# Editing a helical minibinder against a DUF6152 family protein

The target is a DUF6152 family protein, possibly a single domain of it, and the binder is a 65-residue miniprotein with three helices. All structures and binding effects here are model predictions, so experiments might show something different.

Target sequence: MLRKFLIGSALVAGAIVSLAQPALAHHSFAMFDMKKNIKLKGTVRQFQWTNPHVFIELLVRDPSGKMVNWSIEAGAPNILTRQGWKRSIFTPGEQLEIELHPLRSGAPGGAIVSVRKADGTLING

Starting binder: PLNEADFTPEERELLALFRELIENPGADEDDLARRINAANRKVMGDDPSPAKQQKIADAMLELAQ

A model of the two together, with the target as the first chain:
């Protein structure tokens, strides 16, 4: 008798988790200040080709002269591939200028808008 | 810590330029960025392996600390 009630509780918890996925995606958009655009010049430390989001880890000099790592979020690999991105489009040591919507928290990061390569090539996020 | 013997001459050039960028905030950053980017292209080529990319990423993290 007690085992049957525990199984029923697990199924309800599983359903709630599945239905929460759209709300979690909505919270991700709320993290970014979509009304602000900033531009950063920096050096690629790492290009993370991962699911559910790709990241550019960019080292940027702050006004005090210190190097600060910015974590810049882009779309999912399958979406970015359709847009012409590939795993090696950016490499460690590469110099980039990145336009992004910053995090509302003020932490060093944001959602990508575009990337300008040193040769002048513009890549839209 | 980085062991220079673990890197090719091209990789050492890239990392030395990146170290200069980090350690010398008074440097001409536009000129240094152009030199770093040229060195990066020599190291990476057209289709760099994930292992090469990770090797340089790890070295840069070490230098930036």
């Amino acid at each position: 008798m007690l085992r049957k009630f525990l199984i029923g509780s697990a199924l309800v918890a599983g359903a709630i988790v599945s239905l929460a996925q759209p709300a979690l995606a909505h919270h991700s958009f709320a993290m970014f200040d979509m009304k602000k655009n900033i531009k950063l010049k920096g050096t690629v430390r790492q290009f993370q080709w991962t699911n559910p989001h790709v990241f550019i880890e960019l080292l940027v000099r702050d006004p005090s002269g210190k190097m600060v790592n910015w974590s810049i979020e882009a779309g999912a690999p399958n979406i970015l591939t359709r847009q012409g991105w590939k795993r090696s489009i950016f490499t460690p040591g590469e110099q980039l200028e990145i336009e992004l919507h910053p995090l509302r928290s003020g932490a060093p990061g944001g959602a990508i808008v575009s990337v300008r390569k040193a040769d002048g090539t513009l890549i839209n996020g | 810590p980085l062991n220079e013997a673990d890197f090719t001459p091209e990789e050492r050039e890239l990392l030395a330029l990146f170290r200069e960028l980090i350690e010398n905030p008074g440097a001409d950053e536009d000129d240094l960025a152009r030199r770093i980017n040229a060195a990066n292209r020599k190291v990476m080529g057209d289709d760099p392996s994930p292992a090469k990319q990770q090797k340089i990423a790890d070295a840069m993290l070490e230098l930036a600390q």

The binder lies across several target strands and an adjoining loop. On helix 1, F18 rests on target T43 and L59, I22 touches target M67, and the backbone of L21 hydrogen-bonds to target R61. On helix 2, E29 forms a salt bridge with that arginine, while A33, I36 and N37 gather around target Q95. Binder N40 and M44 reach target T91 and P92. Helix 3 also covers that proline, with M60 extending to target T43 and G93, and L61 to target R45.

Each variant is compared with its parent, the best design so far. Edits always refer to the binder.

## 1. E29M and N37W

The way I see it, E29M with N37W is a large predicted loss for binding. In the parent, E29 pairs with target R61, and N37 hydrogen-bonds to the backbone of target Q95. The variant cannot be placed reliably, so its contacts are unknown. Removing a charge or adding a bulky ring could each be responsible. Neither edit is kept.

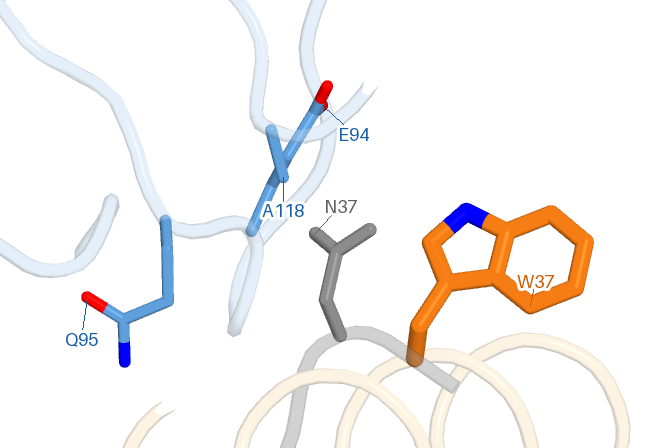
N37W beside target E94, Q95 and A118, with the old side chain gray, the new one orange and target residues blue. Here and below, any dashes link polar atoms that lie close in one sampled model; some don't hold up in repeat predictions, and the text doesn't count them.

## 2. L61F

With L61F, this binder is predicted to grip the target about the same. Leucine and phenylalanine both lie against target R45 from helix 3. The larger ring finds no new partner, which may be why it adds nothing. The parent stays.

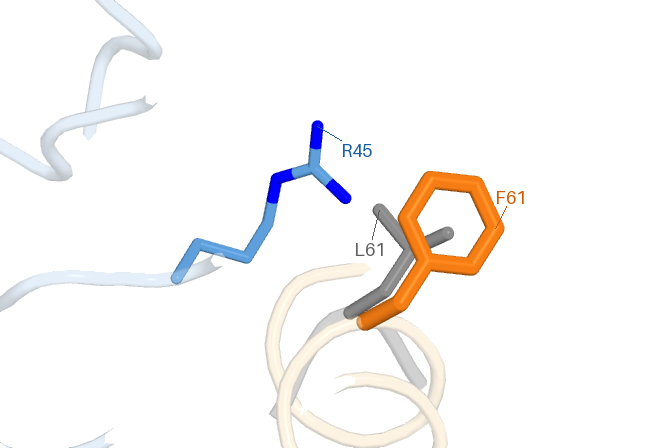
L61F beside target R45.

## 3. F18M

If the binder is given F18M, it is expected to bind much as before. Methionine keeps the helix 1 contact with target T43 but gives up target L59. Small adjustments elsewhere, including binder M60 reaching target R45, may compensate, or the ring may simply contribute little. F18 remains.

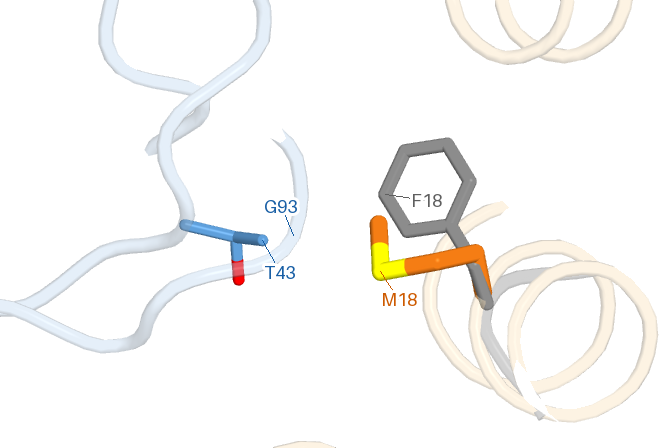
F18M near target T43 and G93, with the old binder laid onto the new pose.

## 4. M60F

When binding is modelled for M60F, the edit helps. This helix 3 position still covers target P92 and G93, but now touches target R45 in place of T43. Binder L21 also settles against target T43 and M67, although L61 leaves target R45 and Q54 loses its hydrogen bond to target Q46.

A flat, rigid ring plausibly suits the proline and glycine surface better than flexible methionine does. M60F is carried forward into the new parent.

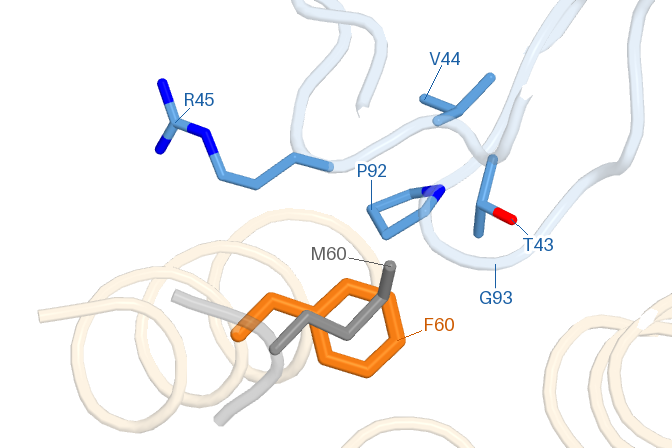
M60F among target T43, V44, R45, P92 and G93.

## 5. L21E

I'd call L21E a heavy loser for predicted binding. Glutamate keeps the backbone hydrogen bond to target R61, but trades leucine's packing against target T43 and M67 for a hydrogen bond to that threonine. Binder E29 loses its salt bridge, while D30 gains one with target K41. The new polar contacts probably fail to repay the cost of putting a charge where a nonpolar group sat. The edit is dropped.

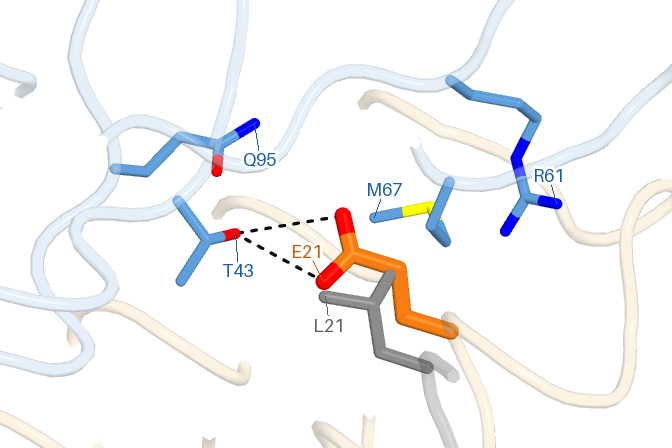
L21E with target T43, R61, M67 and Q95.

## 6. I22K and N24S

On these predictions, the I22K and N24S variant may well bind as tightly as the parent. At the end of helix 1, I22 only grazes target L59 and M67, whereas K22 lies against that methionine and makes a backbone hydrogen bond to target R61. In the loop, S24 loses asparagine's faint contact with the same arginine. Gains and losses elsewhere seem to balance, and the parent stays.

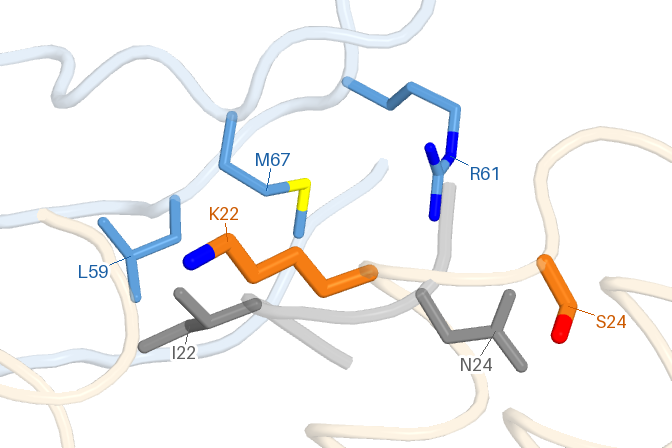
I22K and N24S near target L59, R61 and M67.

## 7. E29K and A64E

As I read the prediction, E29K with A64E is a non-event for binding. Position 29 gives up its salt bridge to target R61 and finds no lasting partner. On helix 3, previously unengaged position 64 gains a salt bridge to target R45. One may offset the other, or neither may matter much. Neither edit is kept.

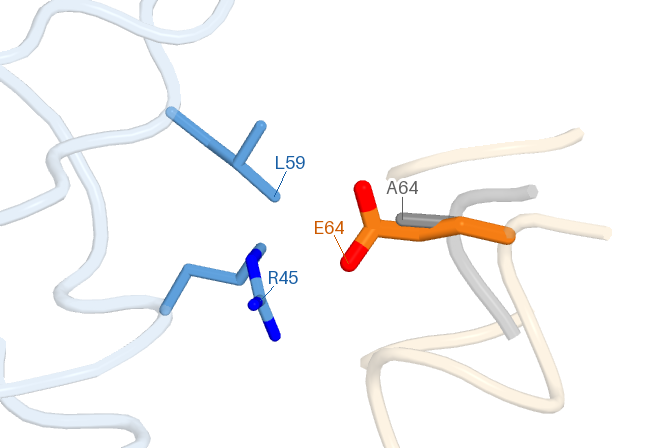
A64E near target R45 and L59.

## 8. E29R

With E29R, the binder's modelled grip is far worse. The pairing with target R61 disappears, and the new arginine hydrogen-bonds to the backbone of target K41. Binder L21 also lifts away from target T43 and M67. The previous variant tolerates losing that salt bridge, albeit alongside a second edit, so the damage here may come from the rearrangement around arginine. E29 stays.

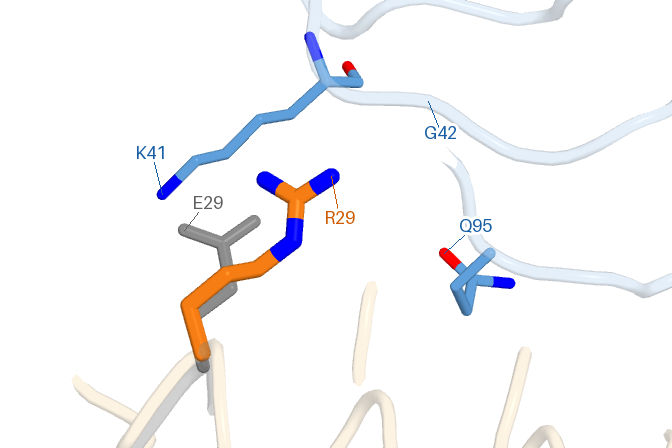
E29R near target K41, G42 and Q95, with the old binder laid onto the new pose.

## 9. F18Y and N40S

Given F18Y and N40S, the binder is expected to bind far worse. Tyrosine preserves the contacts with target T43 and L59. On helix 2, serine keeps the hydrogen bond to the target P92 backbone, but loses the one to target T91 and the contact with target E94. Serine may be too short to span this patch, though a cost from tyrosine's hydroxyl cannot be excluded. Both edits are dropped.

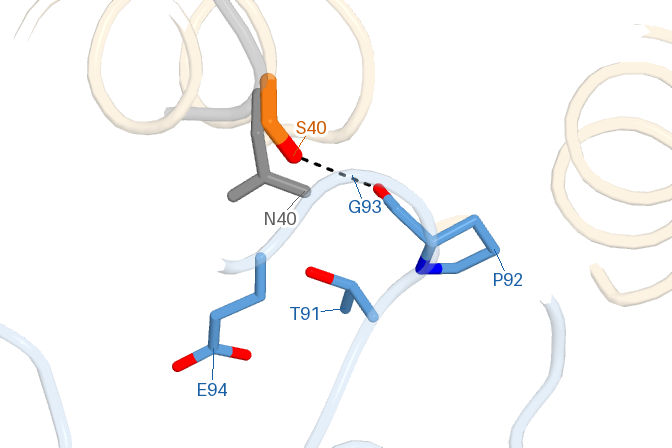
N40S beside target T91, P92, G93 and E94.

## 10. E29V and Q54N

Computed binding is neither helped nor hurt by E29V with Q54N. Valine still leans on target R61 without a salt bridge, and binder P25 gains a backbone hydrogen bond to that residue. Shortening Q54 removes only a glancing contact with target Q46. The charge at position 29 therefore looks dispensable in this setting. The parent is unchanged.

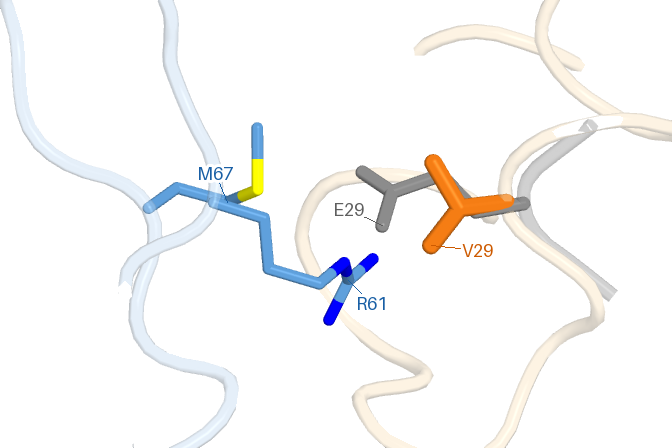
E29V near target R61 and M67.

## 11. F18M and F60Y

I'd call F18M with F60Y a loser by a wide predicted margin. M18 has no stable contact where phenylalanine met target T43 and L59. Y60 keeps target R45 but leaves target P92 and G93.

Since F18M alone is neutral in the starting design, I suspect that the added hydroxyl fits poorly at position 60. However, the parent differs here, and the edits may interact. Neither is retained.

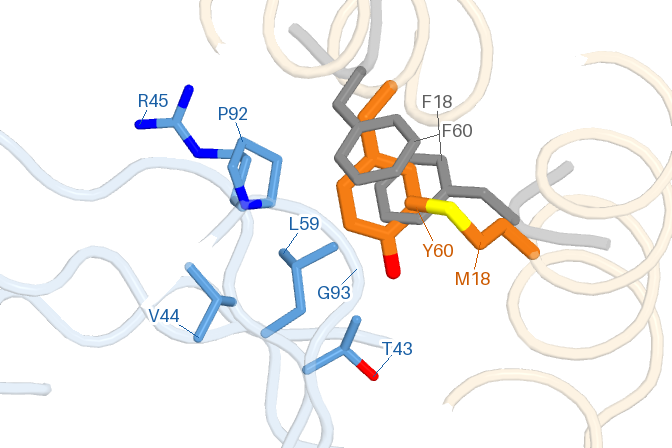
F60Y and F18M with target T43, V44, R45, L59, P92 and G93.

## 12. N40F

Taken alone, N40F is predicted to bind far less tightly than the parent. Asparagine's hydrogen bonds to target T91 and P92 give way to simple packing against the proline. The binder shifts, with N37 moving from target Q95 to T91 and F18 leaving target T43. A rigid ring with no hydrogen-bonding groups seems ill suited to this polar spot, and the edit is dropped.

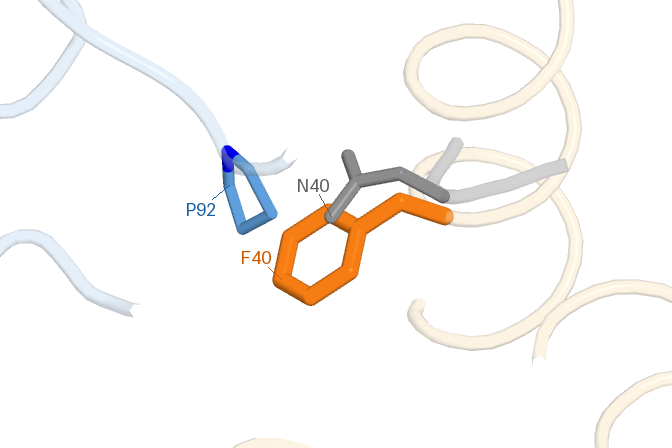
N40F beside target P92, with the old binder laid onto the new pose.

## 13. M44S

The way I see it, M44S is a large loss for modelled binding. From helix 2, methionine covers target T91 and P92. Serine still touches the threonine and even hydrogen-bonds to it, but no longer reaches the proline. Nonpolar coverage is apparently worth more here than the added bond. M44 stays.

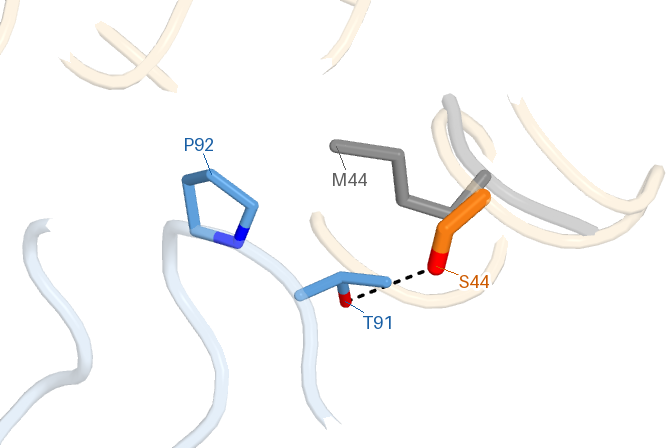
M44S beside target T91 and P92.

## 14. P25E

With P25E, the predicted grip is about the same. Proline and glutamate alike only brush target R61 and G65 from the loop after helix 1. The new charge forms no salt bridge, so being near an arginine seems insufficient on its own. The parent stays.

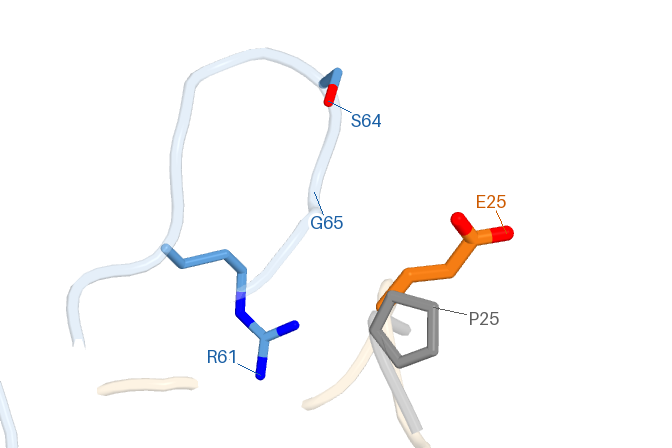
P25E near target R61, S64 and G65.

## 15. N37D and N40R

If the binder is given N37D and N40R, it is expected to bind far better. R40 keeps the hydrogen bond to target T91, lies along the target from T91 to E94, and adds a salt bridge to that glutamate. It does lose asparagine's bond to the target P92 backbone. D37 gives up the bond to the target Q95 backbone and makes only light contact. On helix 3, Q54 regains target Q46 and L61 regains target R45.

Arginine's long chain and charged tip offer a plausible explanation, but neither edit is tested alone, so the credit belongs to the pair. Both join M60F in the new parent.

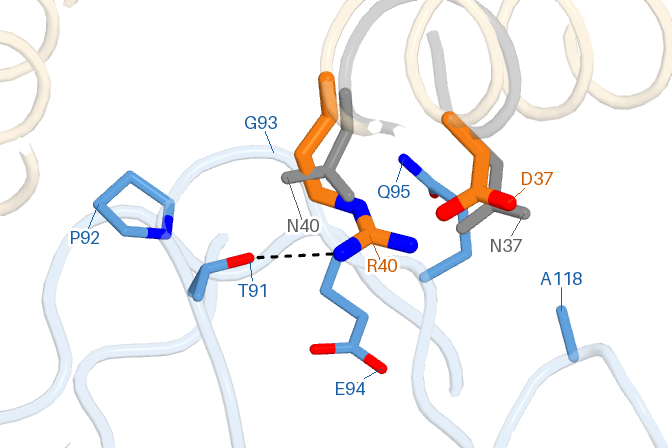
N40R and N37D with target T91, P92, G93, E94, Q95 and A118.

## 16. P25Y and P48L

When binding is computed for P25Y with P48L, the pair hurts badly. Y25 loses proline's slight touch on target R61 and G65. L48 still meets target S88, but binder D47 loses its hydrogen bond to that serine. These modest changes hardly explain so large a drop, though removing prolines might loosen the loops that position the helices. Both prolines stay.

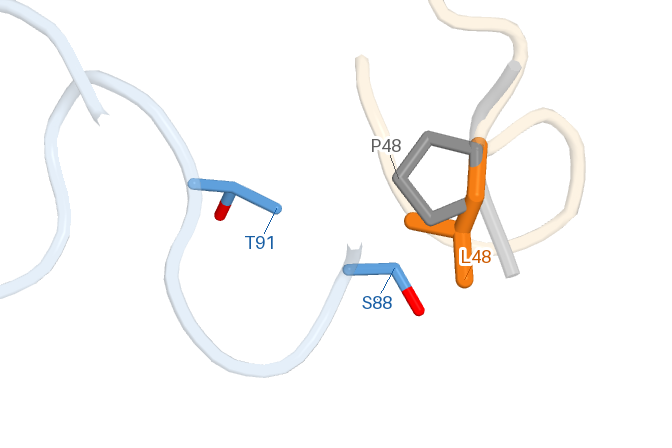
P48L near target S88 and T91.

## 17. F18V

I'd call F18V neutral for predicted binding. Valine no longer reaches target T43 or L59, while binder I22 moves from target M67 to L59. That neighbor may be filling in, and as with F18M alone, the ring appears replaceable. The edit is not carried forward.

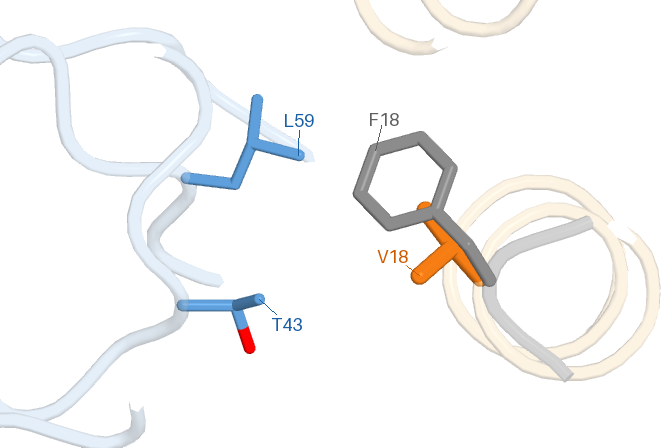
F18V near target T43 and L59.

## The final design

The best design is variant 15, which carries N37D, N40R and M60F. It is predicted to bind far better than the starting design, and its interface is modelled with confidence.

Final binder: PLNEADFTPEERELLALFRELIENPGADEDDLARRIDAARRKVMGDDPSPAKQQKIADAFLELAQ

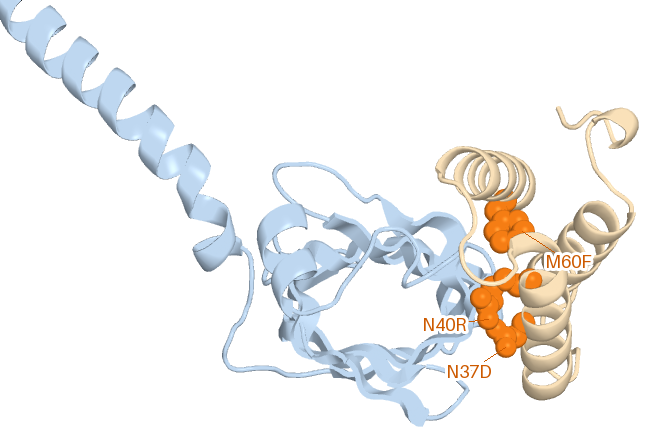
The whole final complex, with the target pale blue, the binder pale orange, and the N37D, N40R and M60F side chains as orange spheres.

## What this target wants from a binder

The predictions favor close coverage of the target stretch from T91 to E94. At binder position 60, they prefer phenylalanine over target P92 and G93, and at 44, a nonpolar side chain long enough to reach target P92. Position 40 does best when it can hydrogen-bond to target T91, especially as an arginine that also pairs with target E94, accompanied by D37. On helix 1, they favor leucine over glutamate at 21, against target T43 and M67.

Binder positions 18, 22, 24, 25, 29, 54, 61 and 64 each tolerate some change without a predicted gain, although several are tested only in pairs.

The predictions argue against glutamate at 21, arginine at 29, phenylalanine at 40 and serine at 44. They also disfavor E29M with N37W, F18Y with N40S, F18M with F60Y, and P25Y with P48L, though blame within each pair is unresolved. At positions 21 and 44 in particular, they favor keeping nonpolar packing over trading it for a new hydrogen bond.